# Tuning a minibinder against a plant phosphatase, one substitution at a time

The target is a serine/threonine-protein phosphatase from Pentapetalae, in a sequence that may be just one domain of the protein.

Target sequence: MLTCAEEPSMIEHDVWELIISIFVITSGDIHGQYSDLLRLFEYGGFPPKSNYLFLGDYVDRGKQSLETICLLLAYKIKYPENFFLLRGNHECASINRIYGFYDECKRRFNVKLWKAFTDCFNCLPVAALVDDKILCMHGGLSPELNNLDQIRSLPRPTAIPDTGLLCDLLWSDPGKDVKDGNE

Starting binder, 72 residues: MIDIKFKIVERFTNSDGGTIVKVEFEAKDPDNPDAETRKATMPMQFDADEDEEEIEEILELFADVMESVLNQ

Folding the sequences together gives this model.
């Protein structure tokens, strides 16, 4: 049950999209490459010197997914108005069960930890609107996307479907669809 | 050394029957007293079959692991 005055879209807004009105550095895939993340911060400025929007895919493939995601979450905790994290397709249990993160969690700690990260990842927003103009997302535009309210109206999923708007936002090729607030 | 603490500040049920909790995390750096303690509330979604005790155990594990990883 919501704890404040009831508004039908409040939980969807809190989970599905970010509204960002400050200048941010945007960054794409990291995939457990912790030294690359540290190098990005050395170059762009460690929080809070610079503000950041990360577009997902923090885990899998690289050797230090835990260091990567833990540092990003710690900065989100410490600087919540200056540090923003979107959900990528690898922030999903069915994918990161296969491509390295589950194994890293199990080897260094336990499977309960992997489940805890799944619970966190399920709440990451899937899109951000920067300066009311620039729509940012991990994947790209969907043929089904006609207006931004469709993103707000997505049912709250615990899993990512095989087709449709949410799948397209996460699985489309990033970087091809950087547009100022449409499509 | 970074200390991570948490407290659940709100609960509600999503449309799938799962539980969303708003968790207030606090990160302290006792070695840097000028870096004031900051608090952030993050939503976390738990499955419908996870009871309150399991949610608290998972949050404790999460905070402990973040401390362990960030302090090495």
């Amino acid at each position: 049950m919501l704890t404040c005055a009831e508004e039908p879209s409040m939980i969807e807004h809190d989970v599905w999209e970010l509204i960002i009105s400050i200048f941010v550095i945007t960054s794409g895939d990291i995939h457990g490459q912790y030294s690359d993340l540290l190098r990005l911060f050395e170059y762009g400025g460690f929080p809070p010197k610079s503000n950041y929007l990360f577009l997902g895919d923090y885990v899998d493939r690289g050797k230090q997914s835990l260091e990567t995601i833990c540092l990003l979450l710690a900065y989100k905790i410490k600087y919540p108005e200056n540090f923003f994290l979107l959900r990528g397709n690898h922030e999903c249990a069915s994918i990161n069960r296969i491509y390295g993160f589950y194994d890293e969690c199990k080897r260094r700690f336990n499977v309960k930890l992997w489940k805890a990260f799944t619970d966190c990842f399920n709440c990451l927003p899937v899109a951000a609107l920067v300066d009311d103009k620039i729509l940012c997302m991990h994947g790209g535009l969907s043929p089904e996307l006609n207006n931004l309210d469709q993103i707000r109206s997505l049912p709250r999923p615990t899993a990512i479907p095989d087709t449709g708007l949410l799948c397209d936002l996460l699985w489309s090729d990033p970087g091809k669809d950087v547009k100022d607030g449409n499509e | 050394m970074i200390d991570i603490k948490f407290k659940i500040v709100e609960r509600f049920t999503n449309s799938d029957g799962g539980t969303i909790v708003k968790v207030e995390f606090e990160a302290k750096d006792p070695d840097n007293p000028d870096a004031e303690t900051r608090k952030a509330t993050m939503p976390m979604q738990f499955d419908a079959d996870e009871d309150e005790e399991e949610i608290e155990e998972i949050l404790e594990l999460f905070a402990d692991v973040m401390e362990s990883v960030l302090n090495q």

Every structure and every outcome below comes from computation, judged at the modelled interface; nothing here has been measured.

## A40W: a large ring on strand 3

What happens when a very small side chain in the middle of the interface becomes a very large one? Ala40 sits on the binder's third strand, against the target's Ile77 and Pro80. The substitution is A40W, made in the starting design, which is the first incumbent.

The tryptophan version is a poorer predicted binder, and the incumbent stays. The model finds no placement it can trust, so there are no new contacts to read. Tryptophan's bulk may simply be too much for this spot.

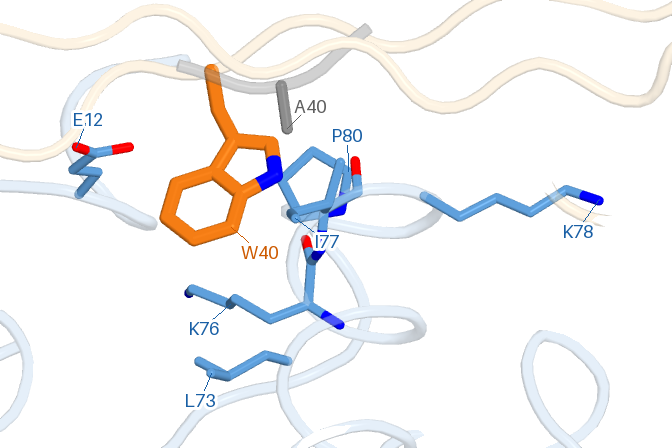
Close-up of A40W, with the old side chain in gray, the new one in orange and target residues including Ile77 and Pro80 in blue. Dashes in these pictures mark polar contacts in a single prediction; only those that persist from model to model count as bonds in the text.

## D47F: an acid traded for an aromatic

Does a loop residue at the edge of the interface need its charge? The binder's Asp47 makes only light contact with the target's Lys115. D47F replaces the acid with a large, nonpolar ring.

Predicted binding is reduced, so Asp47 remains. Again the model offers no reliable pose, and the contacts cannot explain the result. One plausible factor is charge: an acid suits a neighboring lysine, and phenylalanine has none to offer.

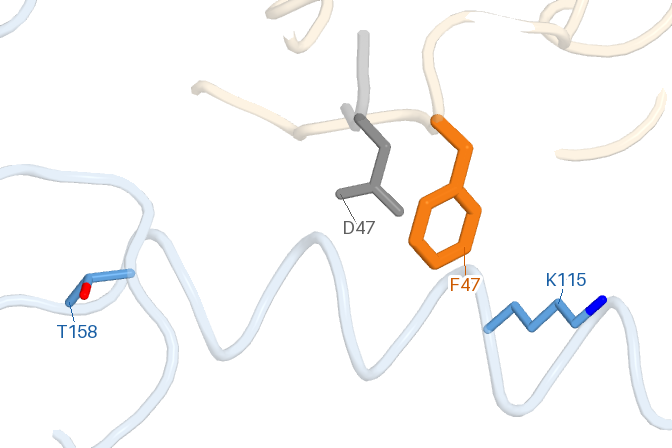
Close-up of D47F, with the target's Lys115 and Thr158.

## A27I: more side chain on strand 2

Can a small residue that grazes the target do more if it grows? Ala27, on the binder's second strand, just reaches the target's Ile77. A27I puts a larger, branched hydrophobic side chain there.

This is a better predicted binder, and A27I becomes part of the incumbent. Ile27 now rests against both Ala74 and Ile77 of the target. Elsewhere, the side chain of the binder's Arg38 gains a hydrogen bond to the backbone of the target's Lys78. The likely reason is the added greasy surface facing nonpolar neighbors.

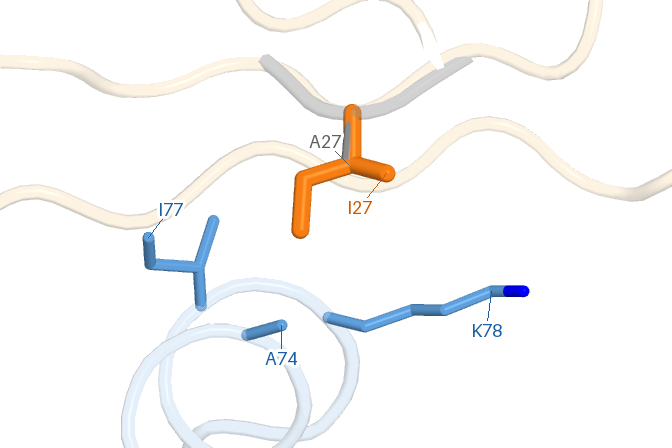
Close-up of A27I, with the target's Ala74, Ile77 and Lys78.

## R38V: removing a charge from strand 3

Is Arg38 useful for its charged, polar end or just for its bulk? In the incumbent, this strand 3 residue lies along the target's Lys78 and hydrogen-bonds to that residue's backbone. R38V keeps a hydrophobic side chain but drops the polar group.

The valine version is a poorer predicted binder, and Arg38 stays. Val38 still touches Lys78, but the hydrogen bond is gone. So is a backbone-to-backbone hydrogen bond between the binder's Gln45 and the target's Asp119. Losing the polar end of arginine probably matters, since valine cannot replace that bond.

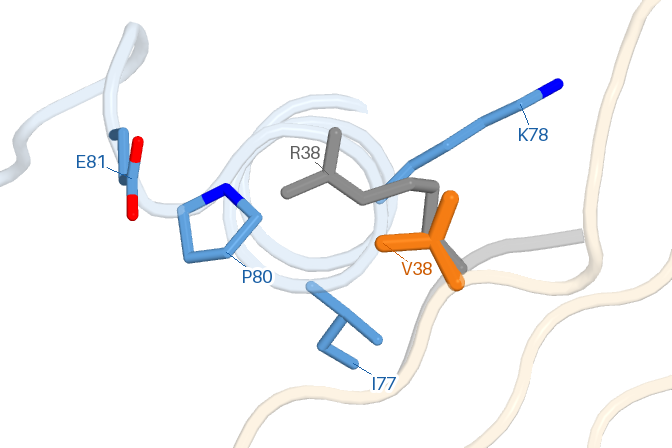
Close-up of R38V, with target residues including Ile77, Lys78 and Pro80.

## R38L: a longer hydrophobic at the same place

Would a longer nonpolar side chain serve better than valine did? The incumbent is unchanged, so Arg38 again starts with its contact and hydrogen bond to the target's Lys78. This round tries R38L.

Predicted binding is reduced by a wide margin, and the arginine is kept once more. The model gives no dependable pose for Leu38, so its contacts are unknown. Like valine, leucine lacks a polar group for the hydrogen bond, which fits both results but does not show why this one is so much poorer.

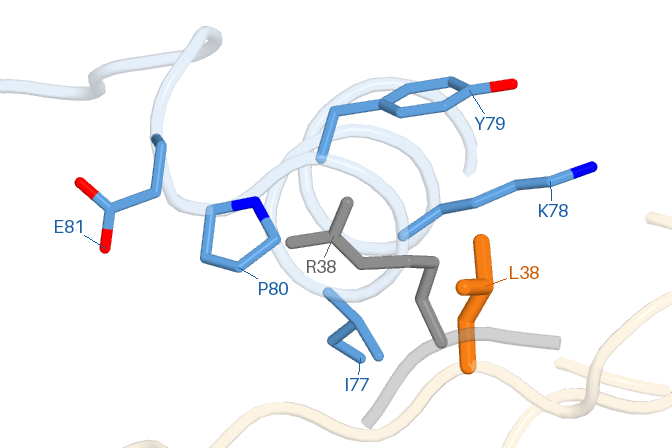
Close-up of R38L, with target residues including Lys78, Tyr79 and Pro80.

## S68I: a hydrophobic on the helix

What does a small polar residue contribute beside an aromatic one? Ser68, on the binder's helix, lightly touches the target's Phe109. S68I swaps its hydroxyl for a larger, nonpolar side chain.

Predicted binding is improved, and the incumbent now carries A27I/S68I. Ile68 settles more fully against Phe109, while the binder's Phe62 picks up a contact with the target's Ala116. A nonpolar side chain is probably the better match for phenylalanine.

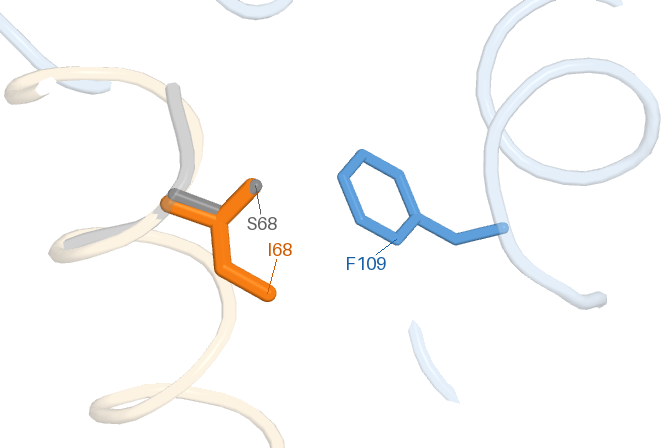
Close-up of S68I, with the target's Phe109.

## A40G: trimming strand 3

If position 40 is changed in the other direction, to no side chain at all, what follows? Ala40 still touches Ile77 and Pro80 on the target. A40G removes its methyl group.

The glycine version is a better predicted binder and is carried forward, making the incumbent A27I/S68I/A40G. Yet it touches less: Gly40 only brushes Ile77, and the Pro80 contact disappears. The contacts therefore don't account for the gain. Taken with the poorer result for tryptophan, it suggests that this position favors small residues.

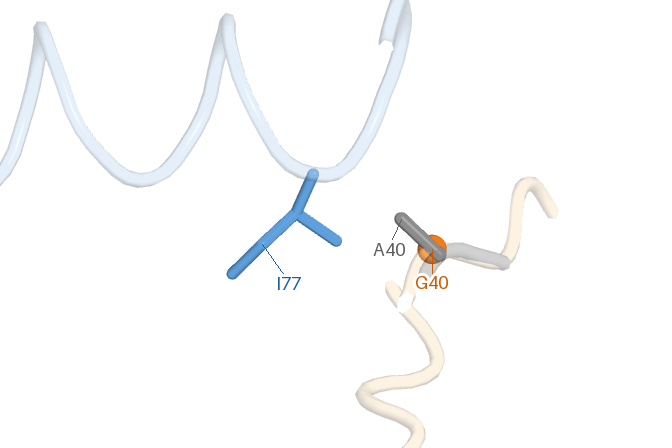
Close-up of A40G, with the old binder laid onto the new pose, beside the target's Ile77.

## M66F: a ring in the helix face

Can an aromatic ring stand in for a flexible methionine? Met66 is on the binder's helix, where it meets Cys70, Leu73 and Ala74 of the target. M66F keeps the position hydrophobic but changes its shape.

It is a much poorer predicted binder, so Met66 stays. Phe66 still reaches Cys70 and Leu73 but loses Ala74. Contacts fall away at other binder residues too: Ile27 with Lys78, Met42 with Ile77, and Met44 with Cys120. A rigid ring may fit less well here than methionine's flexible chain.

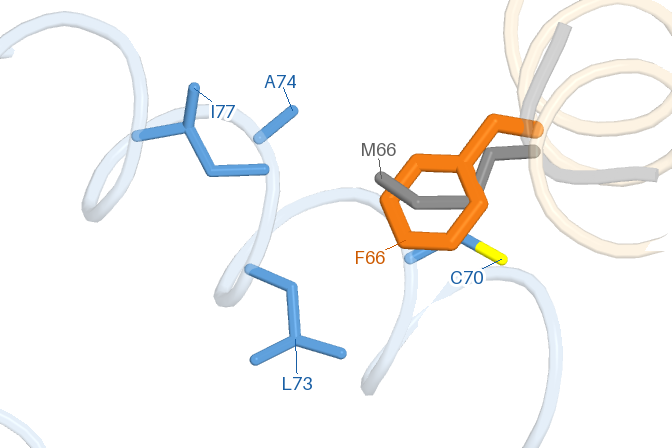
Close-up of M66F, with the target's Cys70, Leu73, Ala74 and Ile77.

## M44F: the same swap on strand 3

Does methionine to phenylalanine play out the same way elsewhere? Met44 lies on strand 3, touching the target's Asp119 and Cys120. The substitution is M44F.

Here the result is a better predicted binder, and the incumbent becomes A27I/S68I/A40G/M44F. Phe44 meets the same two target residues as before, so the contact list does not explain the improvement. The ring's broader nonpolar surface is one possible reason.

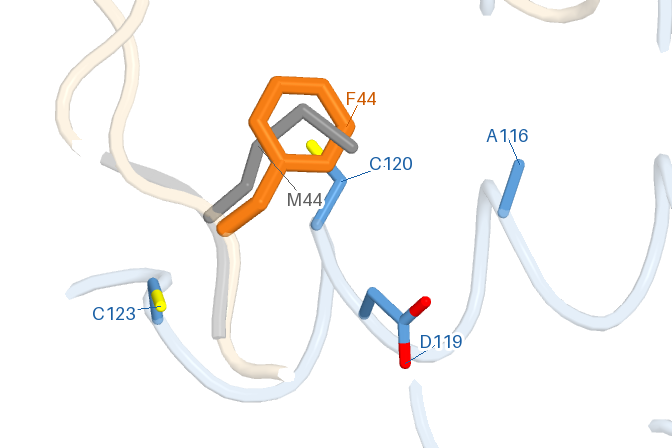
Close-up of M44F, with the target's Ala116, Asp119, Cys120 and Cys123.

## I27A: back to alanine on strand 2

How much does the incumbent depend on Ile27? It now touches Ala74, Ile77 and Lys78 on the target. I27A shrinks it back to the starting residue, with the other three substitutions in place.

Predicted binding is greatly reduced, and Ile27 stays. Ala27 holds no lasting contact with the target. Together with the earlier gain from A27I, this points to the larger hydrophobic side chain as something the interface relies on.

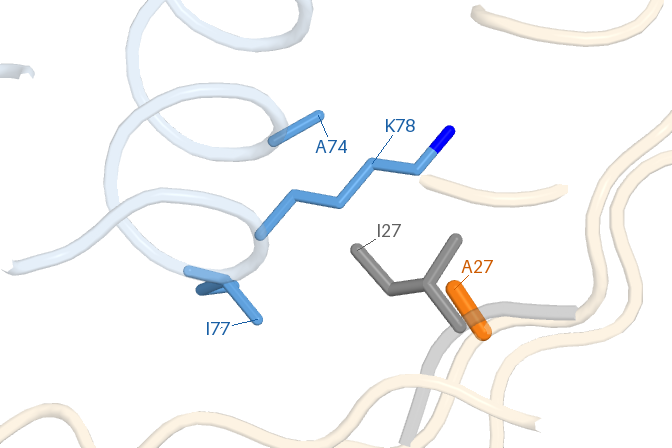
Close-up of I27A, with the target's Ala74, Ile77 and Lys78.

## E10Q: a charge away from the interface

Does a charge matter where the binder does not meet the target? Glu10, on strand 1, has no lasting target contact. E10Q removes the charge while keeping a similar size.

Predicted binding is unchanged, and the incumbent keeps Glu10. Gln10 makes no lasting contact either, which is probably why the swap has so little effect.

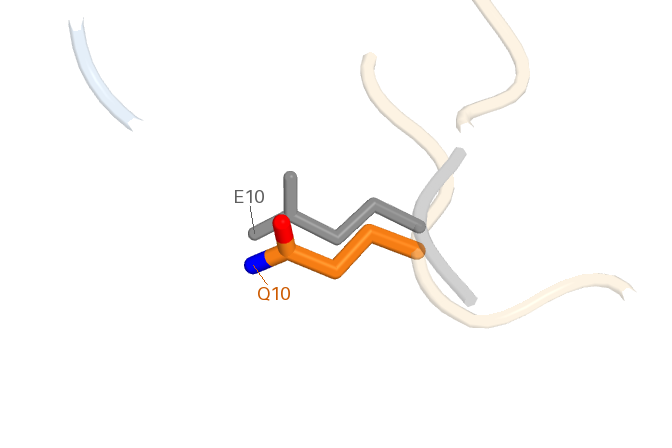
Close-up of E10Q, where no target residue is near enough to be drawn.

## F12Y: adding a hydroxyl on strand 1

Would a slightly more polar ring suit the edge of the interface? The binder's Phe12 rests against the target's His13. F12Y adds one hydroxyl group.

The two versions come out level, so Phe12 is retained. Tyr12 gives up His13 for a faint touch on the target's Asp14. That the exchange costs nothing noticeable suggests this contact carries little weight.

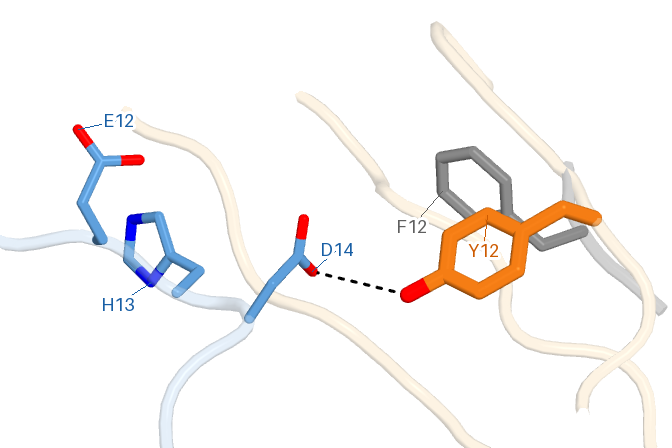
Close-up of F12Y, with the target's Glu12, His13 and Asp14.

## I20R: reaching out with a charge

Can a long, charged side chain recruit new contacts from a position that has none? Ile20, on strand 2, does not steadily touch the target. I20R gives it both reach and a positive charge.

There is no real change in predicted binding, and Ile20 stays. Arg20 does reach the target's Cys123, but it also comes near Arg156, another positive charge. The new contact and that repulsion may roughly cancel.

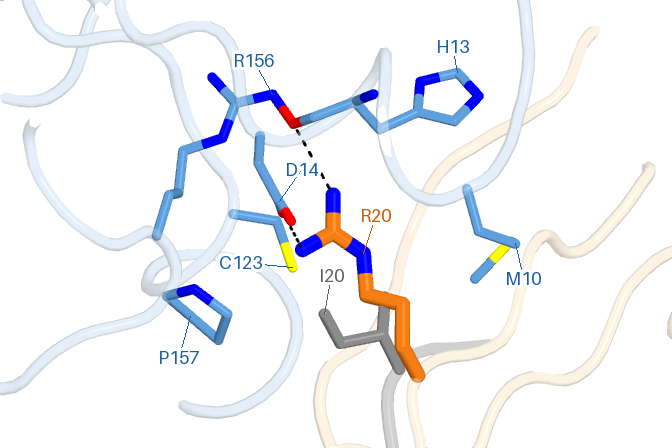
Close-up of I20R, with target residues including Asp14, Cys123 and Arg156.

## V69I: one more carbon on the helix

Does a snug hydrophobic position have room for slightly more? The binder's Val69 touches Glu67, Cys70 and Phe109 on the target. V69I extends it by a single methylene.

The isoleucine version performs about the same, and Val69 remains. Ile69 keeps those contacts and adds Leu66, while the binder's Leu70 gains Ala74. Extra contacts alone evidently don't guarantee a better prediction; valine may already fill the site well enough.

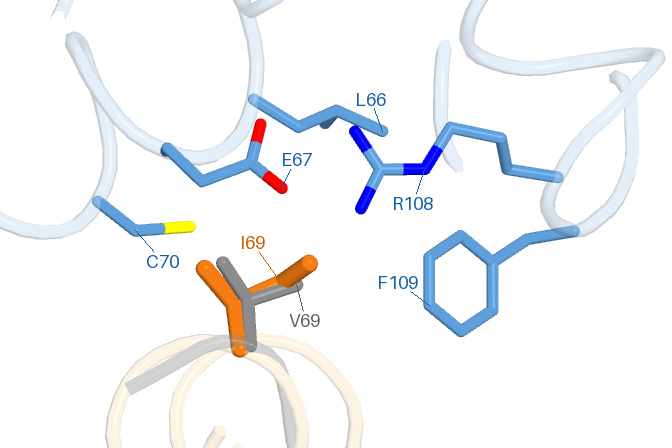
Close-up of V69I, with target residues including Leu66, Glu67, Cys70 and Phe109.

## I68W: a bigger partner for Phe109

If isoleucine suits position 68, does a large aromatic suit it more? Ile68 lies against the target's Phe109. I68W offers that ring another ring.

Predicted binding holds steady, and Ile68 is kept. Trp68 touches Phe109 just as isoleucine does. Both are large and nonpolar, which may be what counts here.

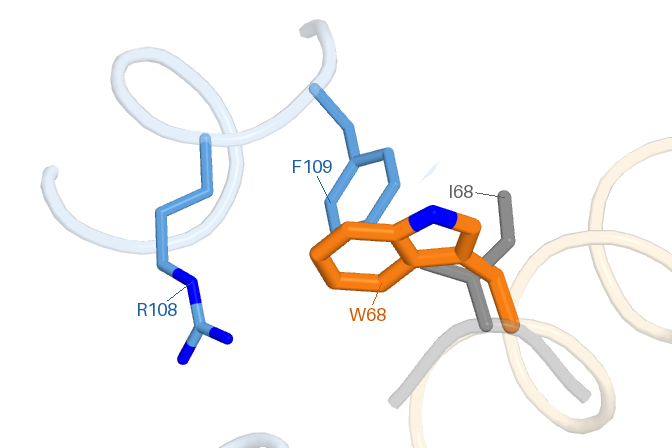
Close-up of I68W, with the target's Arg108 and Phe109.

## The design that comes out

The overall best is the starting binder with A27I/S68I/A40G/M44F, a much better predicted binder than the original, with a confidently modelled interface.

Final design: MIDIKFKIVERFTNSDGGTIVKVEFEIKDPDNPDAETRKGTMPFQFDADEDEEEIEEILELFADVMEIVLNQ

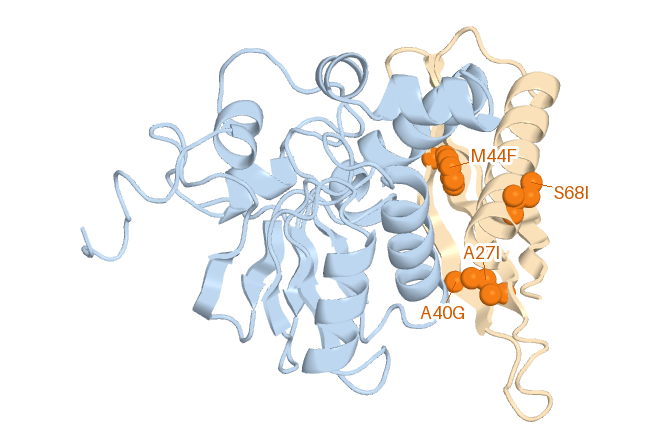
The whole final complex, target in pale blue and binder in pale orange, with the four changed side chains as orange spheres.

## What this target wants from a binder

The predictions favor a broad hydrophobic face with charges placed around it. On the binder's helix, Leu61, Phe62, Val65, Met66, Ile68 and Val69 cover a largely nonpolar target surface that includes Cys70, Leu73, Phe109 and Leu113. Position 68 favors a large nonpolar side chain over serine, with isoleucine and tryptophan level. Position 66 favors methionine over phenylalanine, while position 69 accepts valine or isoleucine.

On the strands, position 27 has the clearest evidence: isoleucine beats alanine in both directions of the swap. Position 44 favors phenylalanine over methionine, position 40 favors something very small, and position 38 favors arginine over valine or leucine. Arg38's hydrogen bond is a likely reason, though the final model shows only its packing against Lys78 and Tyr79.

Acids suit the target's lysines: in the final model, Asp47 and Glu50 pair with Lys115, and Glu57 with Lys112. Only Asp47 was tested, and only against phenylalanine. Glu50 also sits near the target's Asp119, a less comfortable neighbor.

What the predictions advise against is bulk at position 40, nonpolar replacements for Arg38, a ring at position 66, and the loss of Asp47's charge. Changes at positions 10, 12 and 20 make little difference, so effort is better spent on the central strands and the helix.